# Tuning an antibody interface against the GIY-YIG domain of protein 146R

The target is the GIY-YIG domain of putative MSV199 domain-containing protein 146R from Invertebrate iridescent virus 6: RKGYIYVIENNFDNHVYIGSTVDSLENRFRRHKADALKRPSCLFHTYMKKHGVDNFVIKLLKEVEIISILDLHLLEQNFIKDYGTLNTLHGKLKNL

The starting binder is an antibody Fv: VH: QVQLVQSGAEVKKPGASVKVSCKASGYTSTSYDIHWVRQAPGQGLEWMGRIYIGNGGTKYAPRLQDRVTMTRDTSTSTVYMELSSLRSEDTAVYYCARLLPVTQDYWGQGTTVTVSS VL: DVVMTQSPLSLPVTLGQPASISCKSSQSLVRSRGKSYLNWFQQRPGQSPRRLIYWASSRDSGVPDRFSGSGSGTDFTLKISRVEAEDVGVYYCMQNQYFPLTFGQGTRLEIK

Heavy- and light-chain residues carry the prefixes H: and L:, target residues have none, and numbering is sequential along each chain. At the start, the heavy chain covers the target strand from Val57 to Leu61 and reaches Leu25 and Glu26, while the light chain meets the helix bearing Phe79, Asp82 and Tyr83.

Every structure and binding outcome here is computed, and nothing is measured. Each trial modifies the best design so far, called the parent.

## Trial 1: H:Thr30→Arg, H:Ser31→Glu and H:Val102→Tyr

In CDR-H1, H:Thr30 and H:Ser31 hydrogen-bond to Glu26, while H:Val102 in CDR-H3 lies against Leu61, Lys62 and Phe79. The binder bearing these changes is predicted to underperform the parent by a wide margin.

No reliable binding arrangement emerges. Glutamate may repel Glu26, or tyrosine may crowd its neighbours, but the effects cannot be separated.

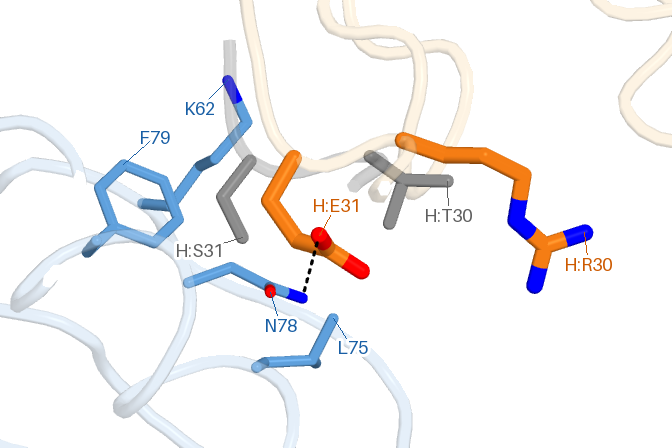
H:Ser31→Glu and H:Thr30→Arg are superposed in the variant's pose, with old side chains gray, new ones orange, and target residues Lys62, Leu75, Asn78 and Phe79 blue. In every panel, a dashed line is a polar contact in that particular model; a bond that most other predictions lack is treated as absent in the text.

## Trial 2: H:Ser31→Leu

Besides bonding to Glu26, H:Ser31 touches Leu25 and Ile58 and pairs its backbone with that of Leu60. Under this change, predicted binding is better, and the variant becomes the parent.

Leucine rests against Leu25 and Glu26 and keeps the backbone pairing. H:Thr28 gains hydrogen bonds to Tyr4 and Glu63, although the H:Thr30 backbone releases Glu26. Covering Leu25 with a larger nonpolar side chain probably contributes to the gain.

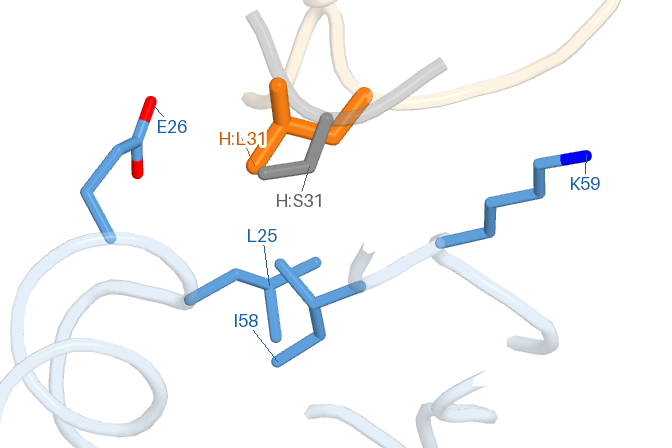
H:Ser31→Leu is shown with Leu25, Glu26, Ile58 and Lys59.

## Trial 3: H:Tyr52→Phe

H:Tyr52 in CDR-H2 lies across Val57 and Lys59 and hydrogen-bonds to the Ile58 backbone. The computed verdict is roughly neutral for binding, so the parent stays.

Phenylalanine retains only the Lys59 contact, while H:Tyr27 and H:Ser29 pick up Glu63. Either the hydroxyl adds little or those contacts offset its loss.

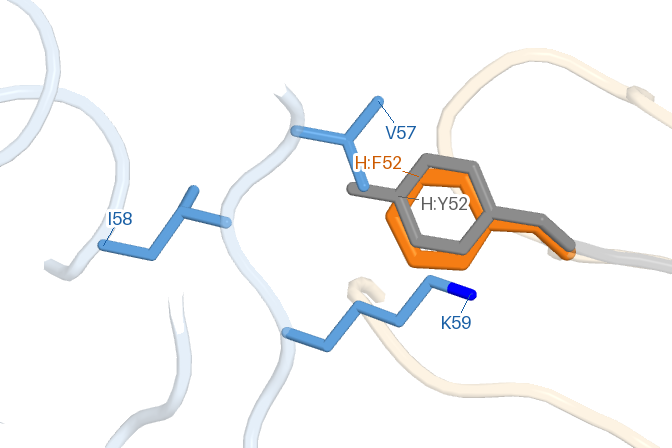
H:Tyr52→Phe is shown with Val57, Ile58 and Lys59.

## Trial 4: L:Trp55→Arg

L:Trp55 in CDR-L2 leans on Asp82 and Tyr83. With arginine, the modelled hold on the target is neither clearly tighter nor looser, and the change is not kept.

Arginine forms a salt bridge with Asp82 and bonds to its backbone, but L:Lys35 loses its own bridge to that residue. One cation apparently just replaces another.

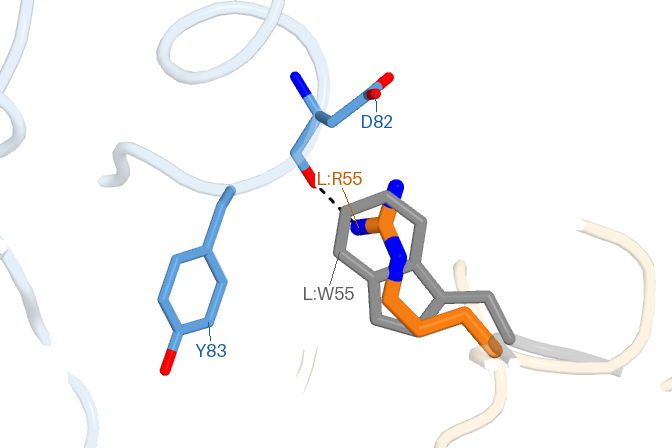
L:Trp55→Arg is shown with Asp82 and Tyr83.

## Trial 5: H:Thr103→Val

H:Thr103 in CDR-H3 hydrogen-bonds to the Leu61 backbone and touches Lys62. Introducing valine decreases predicted affinity, so the parent stands.

Valine has a similar shape and still meets Lys62, but lacks the hydroxyl for the hydrogen bond. H:Thr28 also lets go of Tyr4 and Glu63. In this parent, new contacts elsewhere seem insufficient to repay those losses.

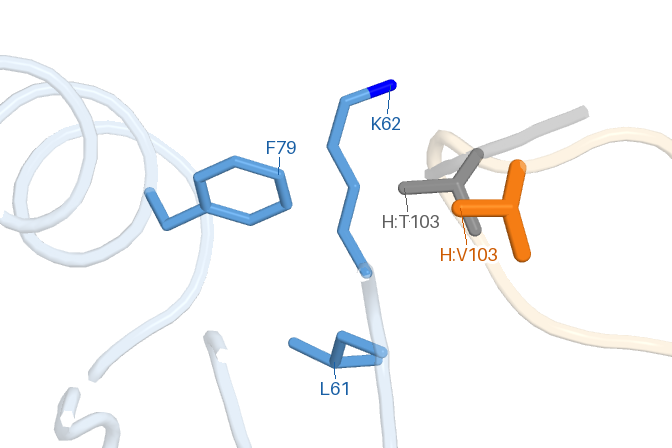
H:Thr103→Val is shown with Leu61, Lys62 and Phe79.

## Trial 6: H:Ser29→Val

H:Ser29 in CDR-H1 only grazes Leu25, Leu60 and Glu63. The binder bearing valine falls far behind the parent in the prediction.

Its placement on the target becomes uncertain. The serine's faint contacts do not explain so large an effect.

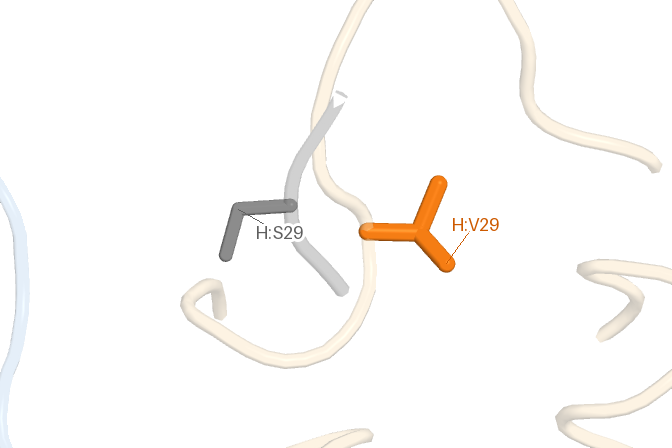
H:Ser29→Val is superposed in the variant's pose, with no target residue near enough to draw.

## Trial 7: L:Arg33→Val

L:Arg33 in CDR-L1 reaches the loop beyond the helix, bonding to the Gly84 backbone and touching Thr85 and Leu89. Under this change, predicted binding is worse, and arginine stays.

Valine settles on Asp82 and Tyr83 instead, and H:Thr28 loses its bonds to Tyr4 and Glu63. Engaging the target loop probably takes a long side chain that can donate hydrogen bonds.

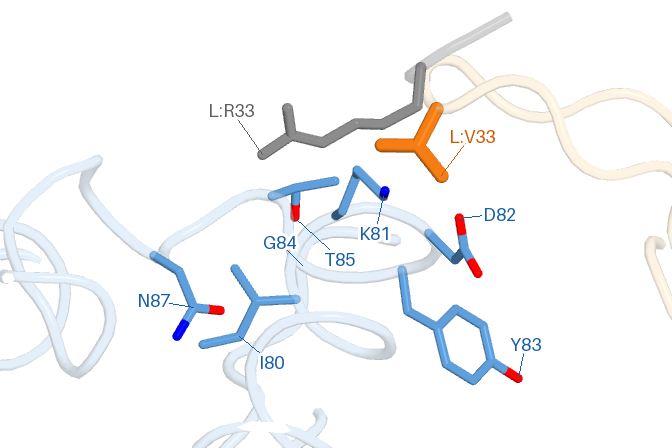
L:Arg33→Val is shown with Asp82, Tyr83, Gly84, Thr85 and their neighbours.

## Trial 8: H:Tyr52→Arg

The parent's tyrosine covers Val57 and Lys59 and bonds to the Ile58 backbone. The computed verdict on arginine is strongly destabilizing for binding, leaving the parent in place.

The variant has no dependable pose to inspect. Trading a ring for a positive charge beside Lys59 may be costly in this parent's orientation.

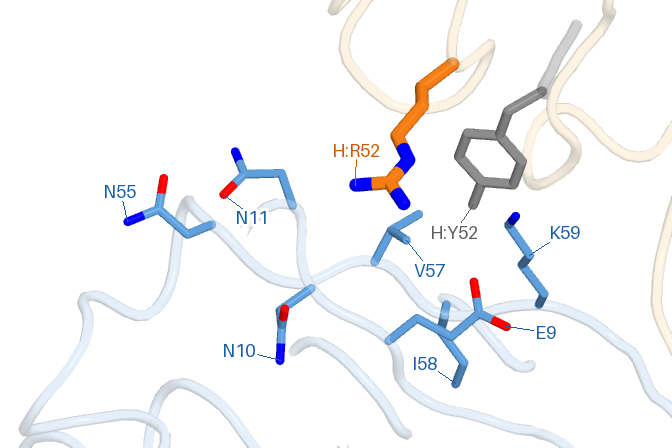
H:Tyr52→Arg is shown with Glu9 to Asn11, Asn55 and Val57 to Lys59.

## Trial 9: H:Arg98→Met

H:Arg98, at the base of CDR-H3, hydrogen-bonds to the Leu60 backbone. With methionine, the modelled hold is looser, and the change is dropped.

Methionine finds no lasting target contact, while H:Leu100 leaves Leu61 and H:Pro101 leaves Tyr83. The arginine may therefore help position CDR-H3 as well as supply a bond.

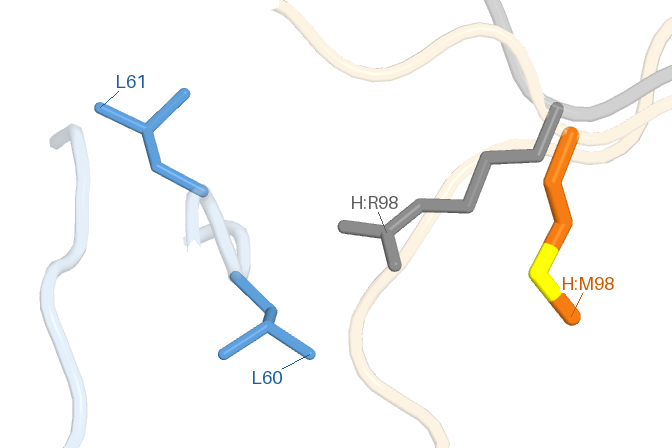
H:Arg98→Met is shown with Leu60 and Leu61.

## Trial 10: H:Leu100→Met

H:Leu100 in CDR-H3 sits against Leu61. Introducing methionine leaves predicted affinity essentially unchanged, so leucine remains.

Methionine touches Lys59 instead, and H:Thr103 closes against Leu61. A flexible nonpolar residue of similar volume appears to be an even exchange.

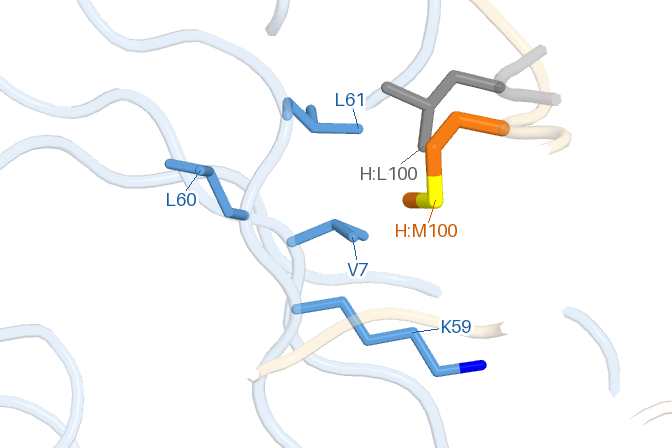
H:Leu100→Met is shown with Val7, Lys59, Leu60 and Leu61.

## Trial 11: H:Leu31→Val, H:Asp33→Tyr and H:Pro101→Met

H:Leu31 contacts Leu25, Glu26 and the Leu60 backbone, H:Asp33 forms a salt bridge with Lys59, and H:Pro101 touches Tyr83. The binder bearing these changes is predicted to perform far worse than the parent.

No convincing complex is obtained. Removing the acid that pairs with Lys59 is a plausible cause, but so is shortening the leucine or losing proline's rigidity.

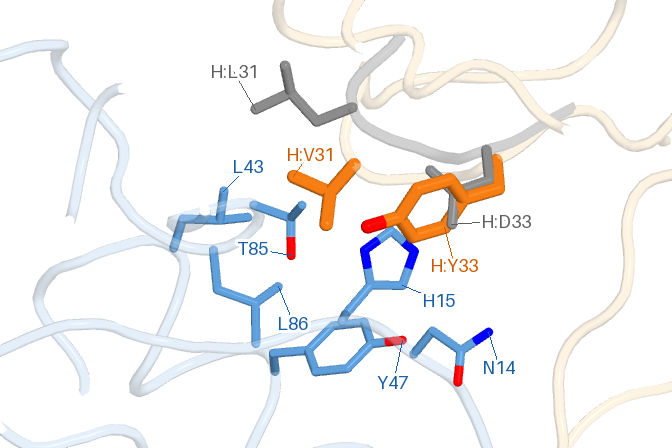
H:Leu31→Val and H:Asp33→Tyr are superposed in the variant's pose, with Asn14, His15, Leu43, Tyr47, Thr85 and Leu86.

## Trial 12: H:Ser29→Ile, H:Tyr52→Arg and H:Thr103→Val

H:Ser29 skims the target, H:Tyr52 engages Val57 to Lys59, and H:Thr103 meets Leu61 and Lys62. Introducing these changes together increases predicted affinity, and all three pass into the new parent.

The binder shifts on the target. H:Arg52 forms a salt bridge with Glu9, bonds to Asn11 and the Asn10 backbone, and touches Val57, though it sits near the like-charged Lys59. H:Val103 rests on Leu61, and H:Ile29 has no persistent contact. H:Tyr32 now engages Leu60, while H:Thr28 releases Tyr4 and Glu63.

The arginine and valine are each unfavorable alone, so their effects seem to depend on context, perhaps through the altered pose. No single change can take the credit.

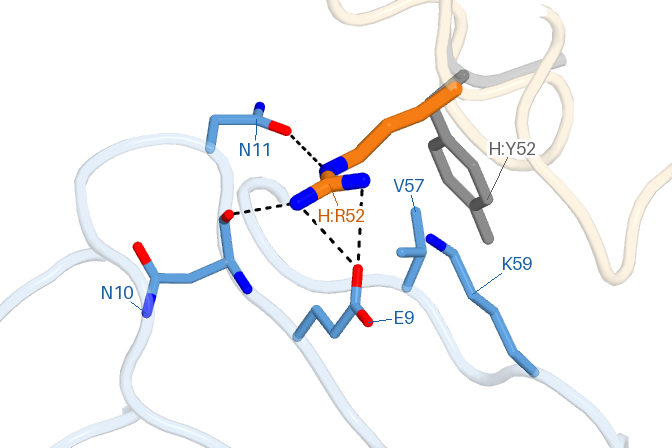
H:Tyr52→Arg is superposed in the variant's pose, with Glu9, Asn10, Asn11, Val57 and Lys59.

## Trial 13: H:Ile29→Val, H:Leu31→Asp and H:Gly54→Ser

H:Ile29 has no regular target partner, H:Leu31 lies against Leu25 and Ile58, and H:Gly54 in CDR-H2 brushes Val57. Under these changes, predicted binding is much worse, and none is kept.

The binder cannot be placed reliably. Aspartate would put a charge against nonpolar residues, and H:Val29 also features in the large loss of trial 6, but neither is isolated here.

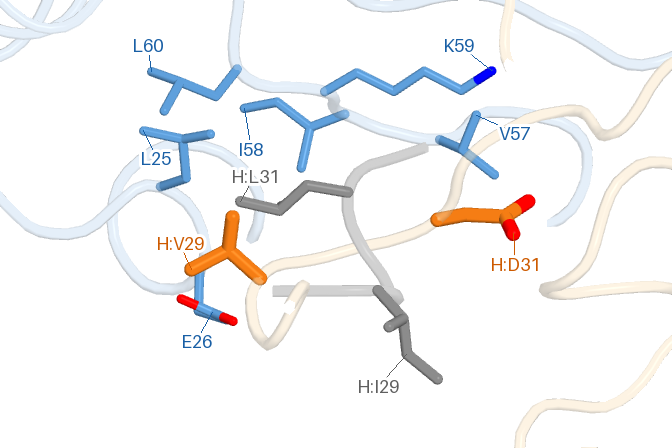
H:Leu31→Asp and H:Ile29→Val are shown with Leu25, Glu26 and Val57 to Leu60.

## Trial 14: L:Arg31→Asn

L:Arg31 in CDR-L1 hydrogen-bonds to Asn14 and touches Thr85. With asparagine, the modelled hold is about as tight as before, and the parent stays.

Asparagine keeps the Thr85 contact and bonds to the Asp82 backbone, while L:Arg33 gains contacts with Asp82, Thr85 and His90. This polar region seems to offer interchangeable partners.

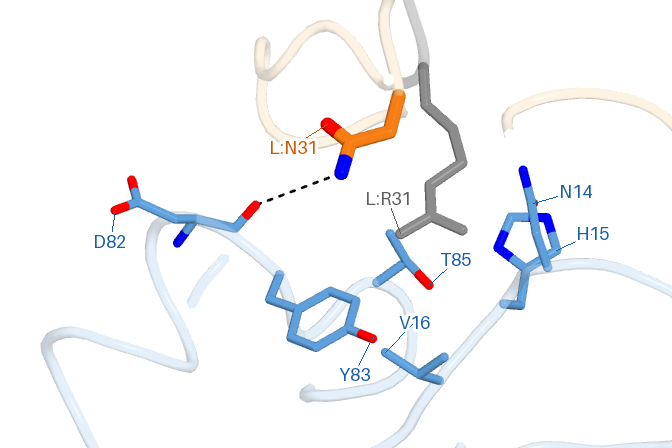
L:Arg31→Asn is shown with Asn14 to Val16, Asp82, Tyr83 and Thr85.

## Trial 15: H:Tyr32→Val

H:Tyr32 in CDR-H1 lies against Leu60 and hydrogen-bonds to its backbone. Introducing valine sharply decreases predicted affinity, so tyrosine is retained.

No well-defined pose remains. Valine is short and has no hydroxyl, so it probably cannot reproduce this grip on the strand.

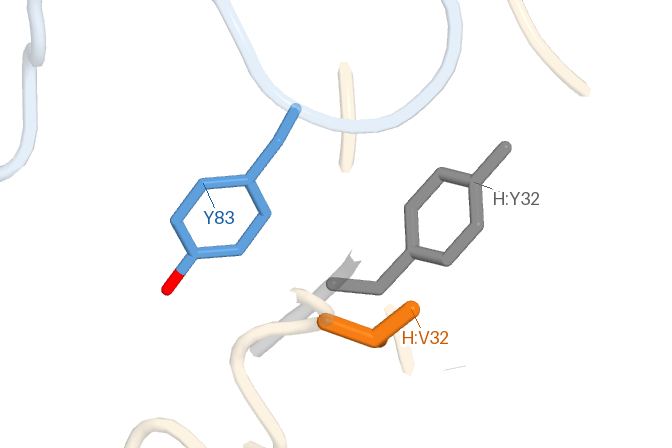
H:Tyr32→Val is superposed in the variant's pose, with Tyr83.

## Trial 16: H:Leu100→Trp

H:Leu100 now touches both Lys59 and Leu61. The binder bearing tryptophan is predicted to underperform the parent severely.

The model gives no trustworthy contacts. Since methionine is tolerated in trial 10, the likely problem is fitting a bulky, rigid ring against the strand.

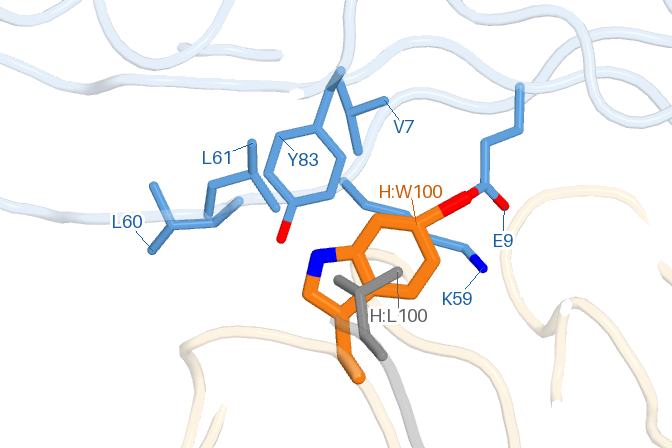
H:Leu100→Trp is shown with Val7, Glu9, Lys59 to Leu61 and Tyr83.

## Trial 17: H:Arg52→Tyr

H:Arg52 bonds to Glu9, Asn10 and Asn11, touches Val57 and lies near Lys59. Under the return to tyrosine, predicted binding is better, and this variant becomes the parent.

Tyrosine again covers Val57 and Lys59 and bonds to the Ile58 backbone. H:Lys59 gains a bond to the Asn11 backbone, L:Lys35 pairs backbones with Asp82, and L:Tyr37 meets Tyr83. A neutral ring probably suits the target's Lys59 better than another cation does. The gain in trial 12 thus does not require arginine, which shows why each part of a favorable combination deserves its own test.

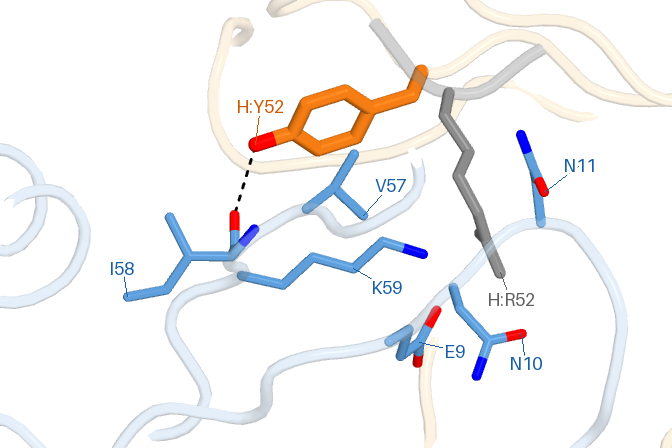
H:Arg52→Tyr is shown with Glu9 to Asn11 and Val57 to Lys59.

## Trial 18: L:Arg31→Asn, L:Tyr37→Phe and L:Gln97→Leu

L:Arg31 bonds to the Tyr83 backbone, L:Tyr37 leans on Tyr83, and the backbone of L:Gln97 in CDR-L3 bonds to Asn14. The computed verdict is about neutral for binding, so the parent is kept.

Asparagine touches Thr85, phenylalanine still meets Tyr83, and leucine rests against Asn14 while keeping the backbone bond. Gains elsewhere at Asn11 and Lys81 may balance losses at Asp82 and Tyr83.

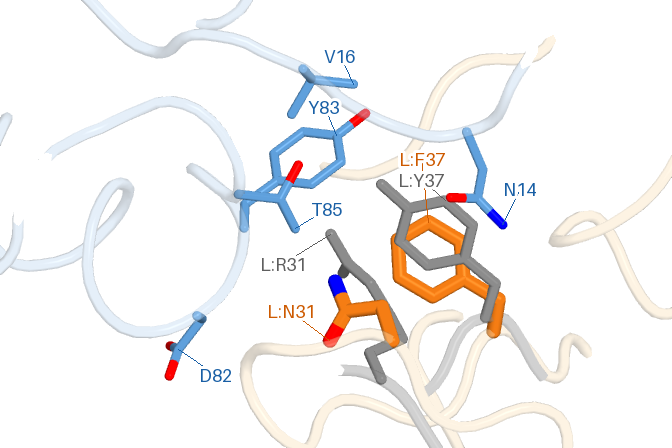
L:Arg31→Asn and L:Tyr37→Phe are shown with Asn14, Val16, Asp82, Tyr83 and Thr85.

## What this target wants from a binder

The best design comes from trial 17 and carries H:Ser29→Ile, H:Ser31→Leu and H:Thr103→Val. It has a confidently modelled interface and is predicted to bind far better than the start.

Its sequence is: VH: QVQLVQSGAEVKKPGASVKVSCKASGYTITLYDIHWVRQAPGQGLEWMGRIYIGNGGTKYAPRLQDRVTMTRDTSTSTVYMELSSLRSEDTAVYYCARLLPVVQDYWGQGTTVTVSS VL: DVVMTQSPLSLPVTLGQPASISCKSSQSLVRSRGKSYLNWFQQRPGQSPRRLIYWASSRDSGVPDRFSGSGSGTDFTLKISRVEAEDVGVYYCMQNQYFPLTFGQGTRLEIK

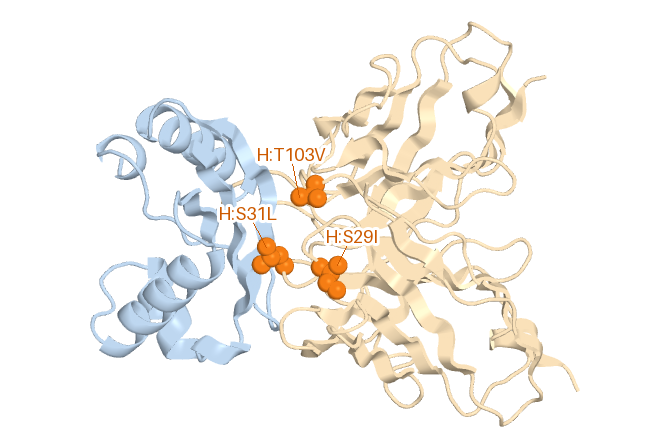
The whole complex shows the target in pale blue and the binder in pale orange, with side chains that differ from the start as orange spheres.

The predictions favor a heavy chain that covers the Val57 to Leu61 strand and hydrogen-bonds to its backbone. That means tyrosine at H:32 for Leu60, an aromatic ring at H:52 over Lys59, and a medium-sized nonpolar residue at H:100, with leucine at H:31 reaching Leu25. H:Asp33 keeps its salt bridge to Lys59, though it is never tested alone. H:Arg98 is preferred to methionine, even though it lacks a steady target contact in the final model. H:Ile29 and H:Val103 are favored as a pair, although H:Val103 alone is not.

On the light chain, the predictions favor a long hydrogen-bond donor at L:33 for the backbone around Gly84. L:31, L:37, L:55 and L:97 tolerate the alternatives tried without clear benefit.

The predictions disfavor valine at H:29, H:32 or L:33, tryptophan at H:100, and arginine in place of the ring at H:52. Acids at H:31 are also suspect, although that evidence comes only from combined changes.